# Designing a nanobody against a GK1464-like protein

The target was a GK1464-like domain-containing protein from Paenibacillus.

Target sequence: MTTTHNASTPLQAIEDELERSAARIMADFAVDSCVAFVGKEKEDRLHAGYSVRRGNDFILIRRLHAATAAGGYRPVEDRWTLEIDNRVAGEGYPDVEAALDAAGIFTRK

Starting nanobody, numbered sequentially along the chain: QVQLVESGGGLVQAGGSLRLSCAASGFTISDYPFHWYRQAPGKEREWVAAISISGRSTHYADSVKGRFTISRDNAKNTVYLQMNSLKPEDTAVYYCNVIKFRGDSTAQEYWGQGTQVTVSS

This is the structural model for those sequences.
Amino acid sequence: MTTTHNASTPLQAIEDELERSAARIMADFAVDSCVAFVGKEKEDRLHAGYSVRRGNDFILIRRLHAATAAGGYRPVEDRWTLEIDNRVAGEGYPDVEAALDAAGIFTRK
Amino acid sequence: QVQLVESGGGLVQAGGSLRLSCAASGFTISDYPFHWYRQAPGKEREWVAAISISGRSTHYADSVKGRFTISRDNAKNTVYLQMNSLKPEDTAVYYCNVIKFRGDSTAQEYWGQGTQVTVSS
Repeated sequence: MTTTHNASTPLQAIEDELERSAARIMADFAVDSCVAFVGKEKEDRLHAGYSVRRGNDFILIRRLHAATAAGGYRPVEDRWTLEIDNRVAGEGYPDVEAALDAAGIFTRK
Repeated sequence: QVQLVESGGGLVQAGGSLRLSCAASGFTISDYPFHWYRQAPGKEREWVAAISISGRSTHYADSVKGRFTISRDNAKNTVYLQMNSLKPEDTAVYYCNVIKFRGDSTAQEYWGQGTQVTVSS
């Protein structure tokens, strides 16, 4: 049996991609922090997106992902859910920027 | 039952070091990112650090950058916070945090009870 130390798991792969986007959000928007977020619900379902801090608010911008036949995960929908302090504040946002705007988070410029 | 238990706090002189542990039970941490928070007396809880699932990405509040290091040991189901060059303003109760989703897609934050860190001048 061969063990490889270079392979990312499916969850790690999602997280790595989100970390790159989180860095862009942190650079472009007036937030205190933005980190990739992955929240497994069950083996074939997870929520992924961003954990954002603005002052004392805890903000999640997330969407549901489902397992694929190829062994990874893909978004079930192209729409984002906004949570503020563990409560859904809105659903159906077409992109992360729309969810940030709804949360009162504006570009740094 | 999901449970997080922080330990490793105590009284330490300024300039000293402590390592905090967050032992998880009721689930396997390998699929979850983790965060540390702290709350000083009379202040709001503030975010301190985050670690990715893989452990390859770490993030820190500006006030602790270069002094604190978050890490994980999935085999021990434990997350750590190494705190070096401690200052009196680091005095707080420290909490670890994870978010898990229930079968109905609702999010639940899980927090430990916290561990007190007191830094004397």

Every structure and binding outcome here was predicted by computation rather than measured.

## Round 1: Ile99Leu

We began in CDR3 with Ile99Leu, and the predicted binding outlook was negative. Ile99 had rested against the target's Phe37 and Phe58, whereas the leucine variant found no reliable placement. Leucine is just as hydrophobic but branches farther from the backbone, so shape probably mattered here.

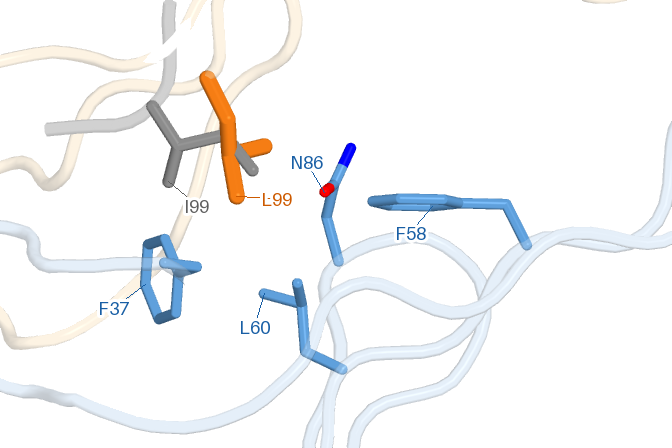
Ile99Leu near the target's Phe37 and Phe58, with the old side chain gray, the new one orange and target residues blue. The close-ups each come from a single predicted structure, whose polar contacts are dashed; only those that persist from model to model count as bonds in the text.

## Round 2: Asp31Tyr

Were the binder to take on Asp31Tyr in CDR1, the predicted result would be a large loss of binding. Asp31 had touched the target's Leu11 and formed a salt bridge with its Lys40. Tyrosine removed that charge and added bulk, either of which might explain why no convincing complex emerged.

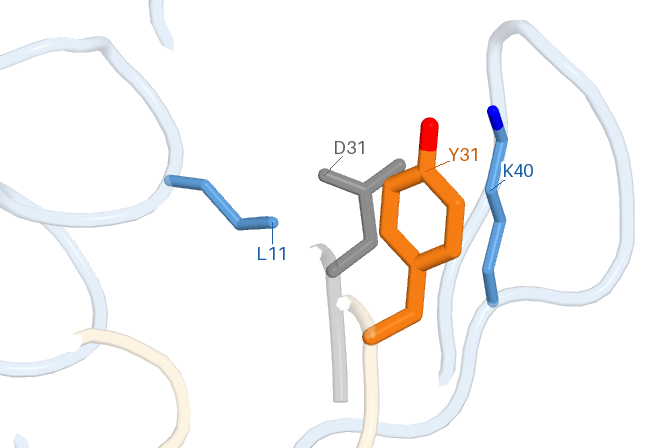
Asp31Tyr beside the target's Leu11 and Lys40.

## Round 3: Tyr32Asn, Ser105Asp and Ala107Phe

What Tyr32Asn in CDR1, with Ser105Asp and Ala107Phe in CDR3, did to predicted binding was improve it. Ala107 had only grazed the target's Glu83. Phenylalanine reached Phe37, Gly39, His47, Leu60 and Arg62 on the target's strands, a surface well suited to a flat ring, while its backbone hydrogen-bonded to Glu83.

Position 105 traded hydrogen bonds with the target's Glu41 and Arg45 for a salt bridge with Arg62, albeit near the negative Glu91. Asn32 gave up the tyrosine's contact with target Lys40. The binder also shifted, so no single substitution could claim the gain. All three entered the parent sequence, our running best.

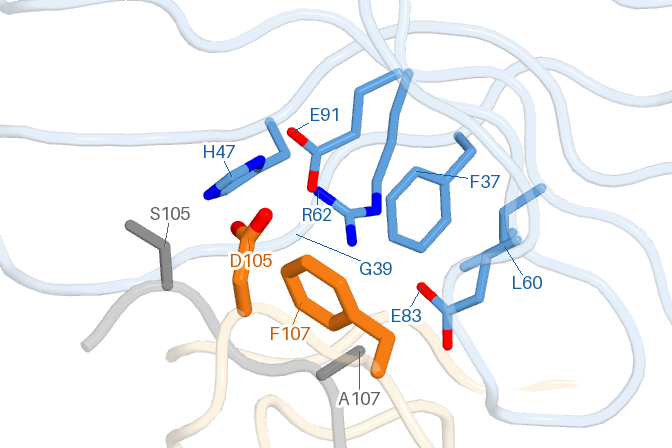
Ala107Phe and Ser105Asp among the target's Phe37, His47, Leu60, Arg62 and Glu91.

## Round 4: Asp105Ser and Phe107Leu

For Asp105Ser with Phe107Leu, the computed outlook was strongly negative. Serine returned to the target's Glu41, abandoning the Arg62 salt bridge, and leucine merely brushed Phe37 and Leu60. The binder moved and recovered some CDR2 contacts with the target's helix, apparently too little to compensate.

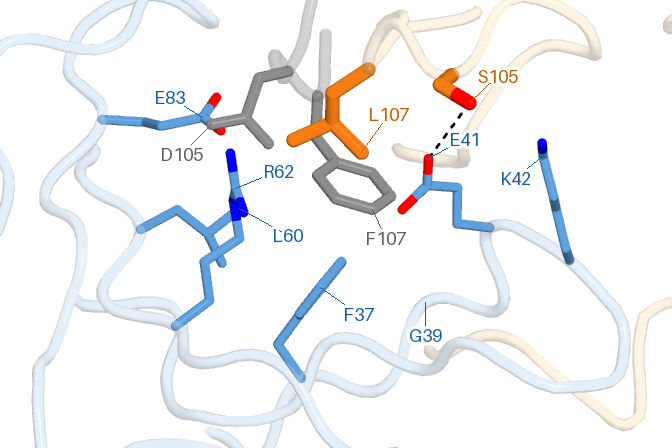
Phe107Leu and Asp105Ser near the target's Phe37, Glu41, Leu60 and Arg62.

## Round 5: Arg56Ser and Phe101Tyr

With Arg56Ser in CDR2 and Phe101Tyr in CDR3, the binder was expected to bind better. Yet position 56 still lay against the target's Gln12, and position 101 against its Glu41. Nearby, the binder's Arg102 gained a hydrogen bond to the backbone of target Asn86. That may have helped, but the contacts did not clearly explain the gain. Both substitutions were carried forward.

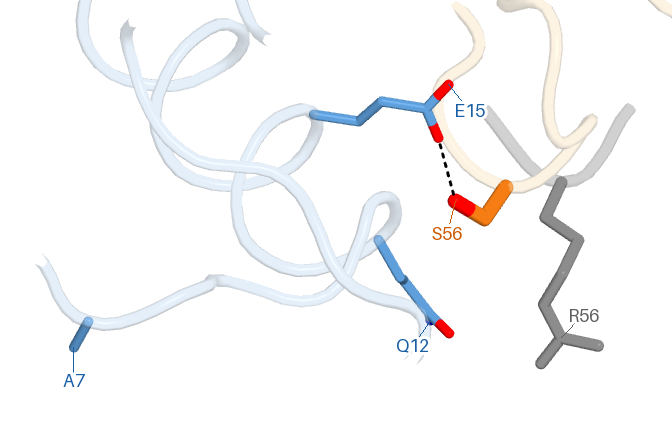
Arg56Ser near the target's Gln12 and Glu15.

## Round 6: Ile53Val

Relative to the parent sequence, Ile53Val in CDR2 reduced predicted binding. Isoleucine had spanned the target's helix and neighboring strand, touching Leu11, Val38 and Lys40. Valine gained a backbone hydrogen bond to Glu15 but no longer reached Lys40, suggesting that the extra carbon provided useful packing.

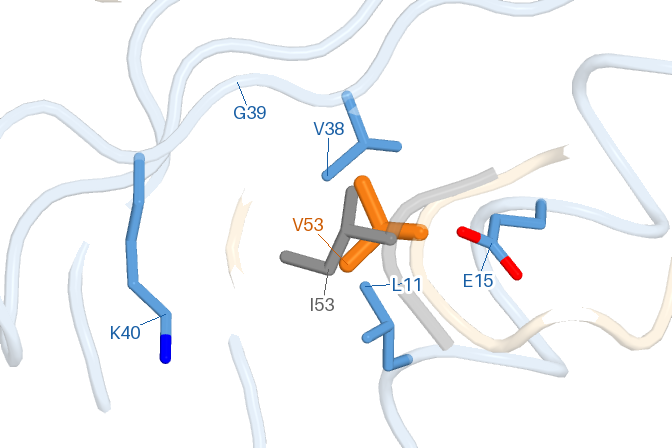
Ile53Val beside the target's Leu11, Glu15, Val38 and Lys40.

## Round 7: Ala50Glu and Tyr101Glu

The predicted outlook for Ala50Glu in CDR2 with Tyr101Glu was very poor. Ala50 had lightly touched the target's Val35, while glutamate brought negative charge close to its Glu19. Glu101 lost the ring's packing against target Glu41, and the binder's Asp105 lost its salt bridge. Repulsion from these acidic surroundings was a plausible cause.

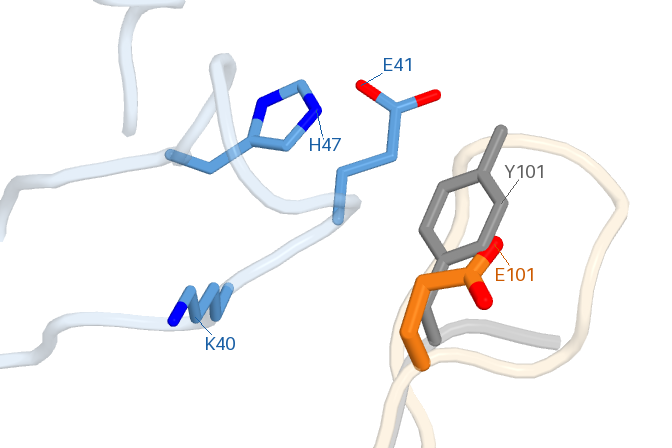
Tyr101Glu near the target's Lys40, Glu41 and His47.

## Round 8: Phe107Leu

Were the binder to adopt Phe107Leu alone, predicted binding would fall sharply. The ring had covered the target's surface from Phe37 to Arg62, and with leucine no dependable complex formed. This isolated one substitution from round 4 and suggested that hydrophobicity was insufficient without the ring's breadth.

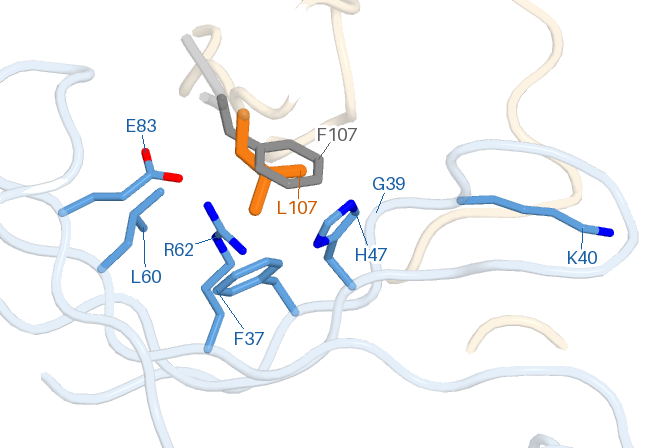
Phe107Leu among the target's Phe37, Gly39, His47, Leu60 and Arg62.

## Round 9: Ser52Pro

What Ser52Pro in CDR2 did to predicted binding was essentially nothing. Serine had hydrogen-bonded to the target's Glu15, while proline simply leaned against it. The hydroxyl therefore seemed dispensable, though the parent sequence stayed unchanged.

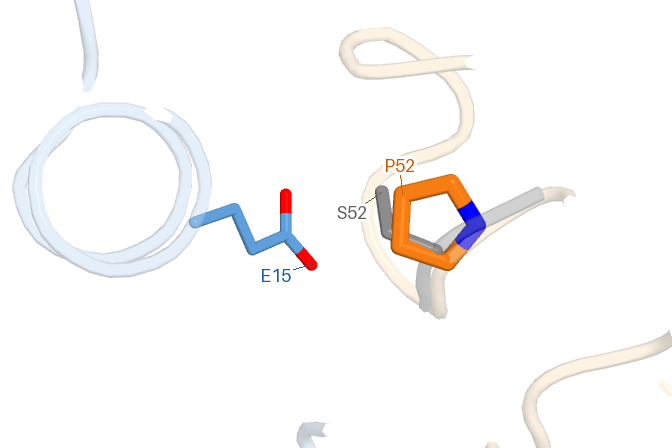
Ser52Pro beside the target's Glu15.

## Round 10: Tyr101Trp, Thr106Ile and Phe107Tyr

For Tyr101Trp, Thr106Ile and Phe107Tyr, all in CDR3, the computed outlook was markedly negative. Locally, things looked promising. Tryptophan added contact with the target's His47, isoleucine settled against its Asn86 and Arg87, and tyrosine kept the ring's packing while hydrogen-bonding to the Gly39 backbone.

Elsewhere, however, the binder lost Asp31's salt bridge and Arg102's hydrogen bond. The added bulk may have displaced them, but we could not tell which substitution was responsible.

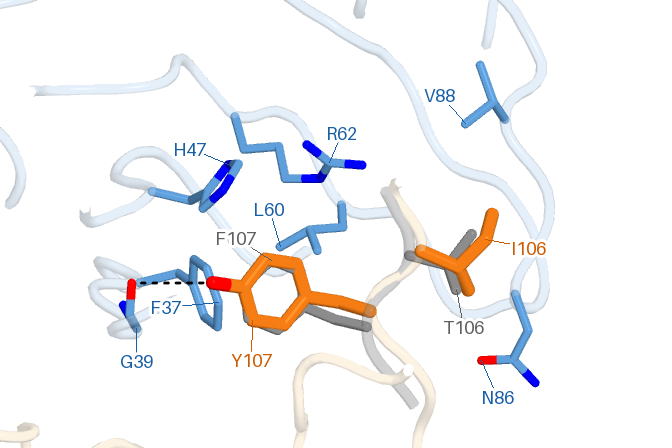
Phe107Tyr and Thr106Ile near the target's Phe37, Gly39, His47, Arg62 and Asn86.

## Round 11: Thr58Asn, Tyr101Ile and Asp105Thr

With Thr58Asn in CDR2, Tyr101Ile and Asp105Thr, the expected result was far weaker binding. No trustworthy placement emerged. Thr58 had made no lasting target contact, so suspicion fell on losing the ring against the target's Glu41 or the charge paired with its Arg62.

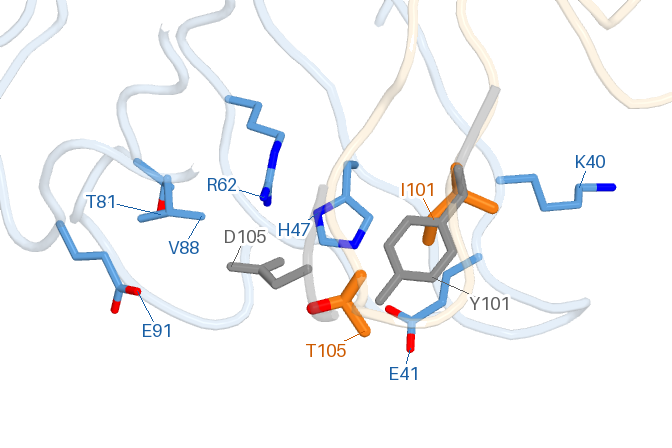
Asp105Thr and Tyr101Ile near the target's Glu41, His47, Arg62 and Glu91.

## Round 12: Ser57Thr and Phe107Thr

Ser57Thr in CDR2 with Phe107Thr greatly reduced predicted binding, leaving the complex uncertain. Ser57 had only skimmed the target's Glu15 and Glu19. The likelier cause was position 107, where a small polar threonine could hardly cover the patch around the target's Phe37 and Leu60.

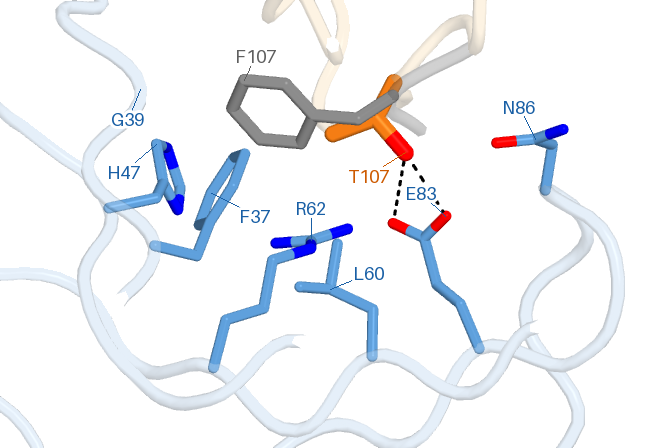
Phe107Thr among the target's Phe37, His47, Leu60 and Arg62.

## Round 13: Arg102Met

For Arg102Met in CDR3, the predicted outlook was strongly unfavorable, with no reliable binding arrangement. Methionine's side chain could not replace arginine's hydrogen bond to the backbone of target Asn86. Earlier designs had managed without that bond, though, so losing positive charge near an acidic target may also have mattered.

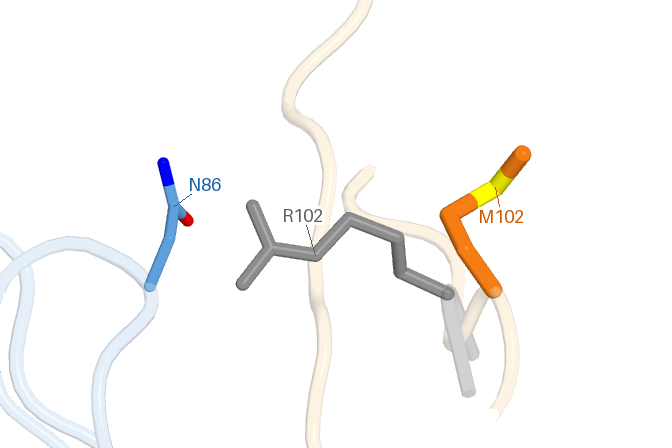
Arg102Met, laid onto the earlier design's pose, beside the target's Asn86.

## Round 14: Tyr101Phe, Asp105Ser and Phe107Gly

Were the binder to take on Tyr101Phe, Asp105Ser and Phe107Gly, predicted binding would drop steeply. The complex could not be placed with confidence. Phe101 had been tolerated earlier, but serine removed the charge facing the target's Arg62, and glycine left no side chain for its Phe37 and Leu60, presumably stripping CDR3 of its anchor.

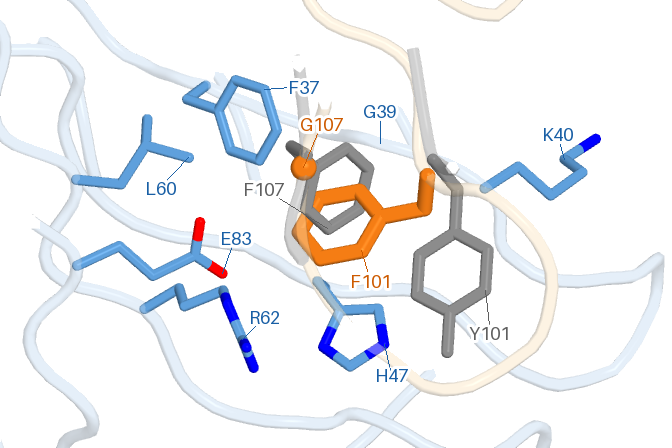
Phe107Gly and Tyr101Phe near the target's Phe37, Lys40, His47 and Leu60.

## Round 15: Ser56Gly, Asp105Glu and Phe107Ile

What Ser56Gly, Asp105Glu and Phe107Ile did to predicted binding was weaken it severely. Again, no credible complex emerged. Glycine removed the side chain beside the target's Gln12, and glutamate lengthened the one facing its Arg62. Isoleucine, like leucine, lacked a ring, which alone might have accounted for the loss.

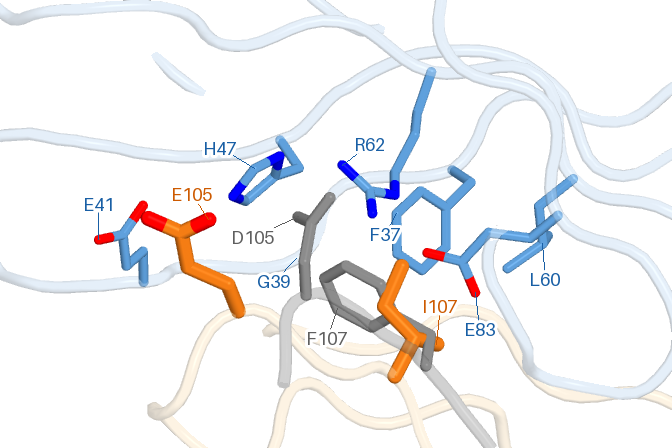
Phe107Ile and Asp105Glu near the target's Phe37, Glu41, Leu60 and Arg62.

## Round 16: Ser52Tyr

For Ser52Tyr, the predicted outlook was strongly positive. Serine had reached only the target's Glu15. Tyrosine lay against both Glu15 on the helix and Ala36 on the strand, and hydrogen-bonded to Glu19. The binder's His35 also gained contact with target Val35.

The ring probably filled space that serine and proline had left empty, while its hydroxyl suited the acidic helix. This variant became the parent sequence.

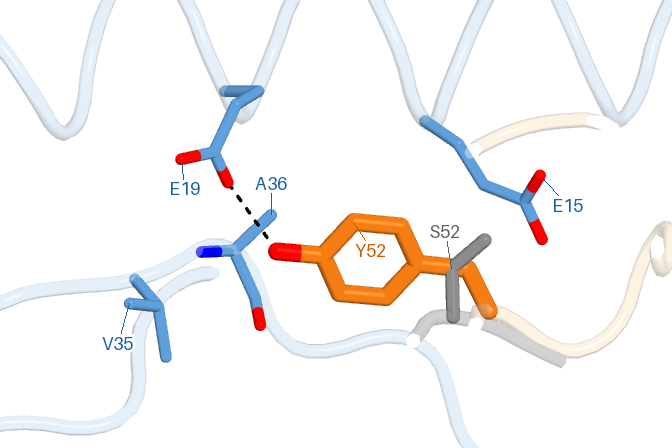
Ser52Tyr among the target's Glu15, Glu19, Val35 and Ala36.

## Round 17: Tyr52Ala and Ile99Val

With Tyr52Ala and Ile99Val, the expected result was a large loss of binding. Alanine kept the target's Glu15 but lost Ala36 and Glu19. Valine kept its Phe37 and Phe58 but fell short of Leu60. Both side chains shrank, and either gap could have contributed.

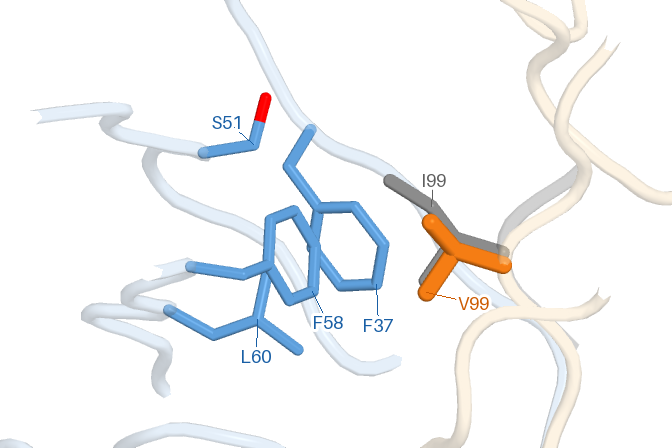
Ile99Val beside the target's Phe37, Phe58 and Leu60.

## Round 18: Asp31Glu, Ile53Leu and Phe107Glu

Together, Asp31Glu, Ile53Leu and Phe107Glu cut predicted binding drastically and left no convincing complex. The first lengthened the partner of target Lys40, and the second reshaped the side chain against its Leu11 and Val38. The third, probably the most disruptive, replaced the ring with a charge on a partly hydrophobic patch near target Glu83.

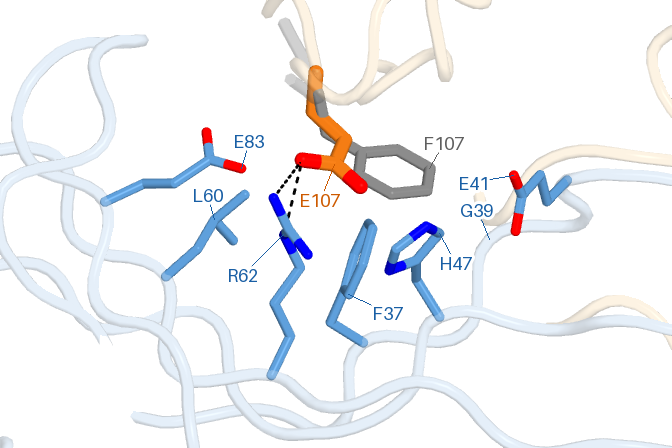
Phe107Glu among the target's Phe37, Leu60, Arg62 and Glu83.

## What this target wants from a binder

The best design came from round 16 and was predicted to bind far better than the start, with a confidently modeled interface. It carried Tyr32Asn, Ser52Tyr, Arg56Ser, Phe101Tyr, Ser105Asp and Ala107Phe.

Final sequence: QVQLVESGGGLVQAGGSLRLSCAASGFTISDNPFHWYRQAPGKEREWVAAIYISGSSTHYADSVKGRFTISRDNAKNTVYLQMNSLKPEDTAVYYCNVIKYRGDDTFQEYWGQGTQVTVSS

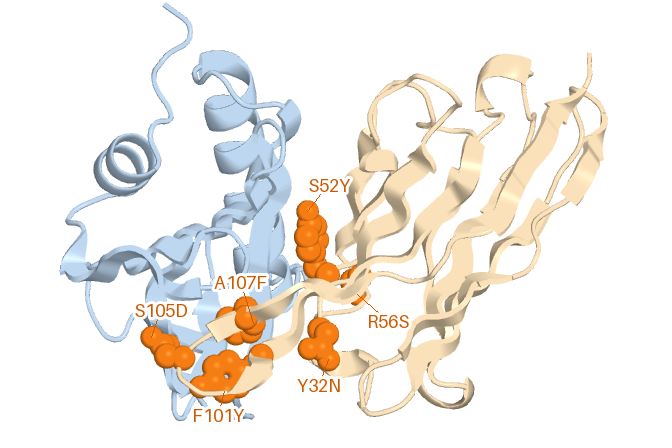
The final complex, with the target pale blue, the binder pale orange and side chains differing from the start as orange spheres.

The predictions favored two aromatic anchors on the binder: Phe107 across the target's strands around Phe37 and Leu60, and Tyr52 reaching from its acidic helix to Ala36. Beside these, they favored isoleucine at binder positions 99 and 53, fitted against the target's Phe37 and Phe58, and its Leu11 and Val38, respectively.

The preferred polar partners were the binder's Asp31 for target Lys40, Arg102 for the Asn86 backbone and, less certainly, Asp105 for Arg62. A phenylalanine or tyrosine at binder position 101 appeared to suit target Glu41.

The predictions argued against losing the ring at 107, shortening or rebranching the isoleucines, and removing the charge at 31 or 102. Combined substitutions also cautioned against new acids near the target's glutamates and against enlarging several CDR3 side chains at once, even when that added local contacts.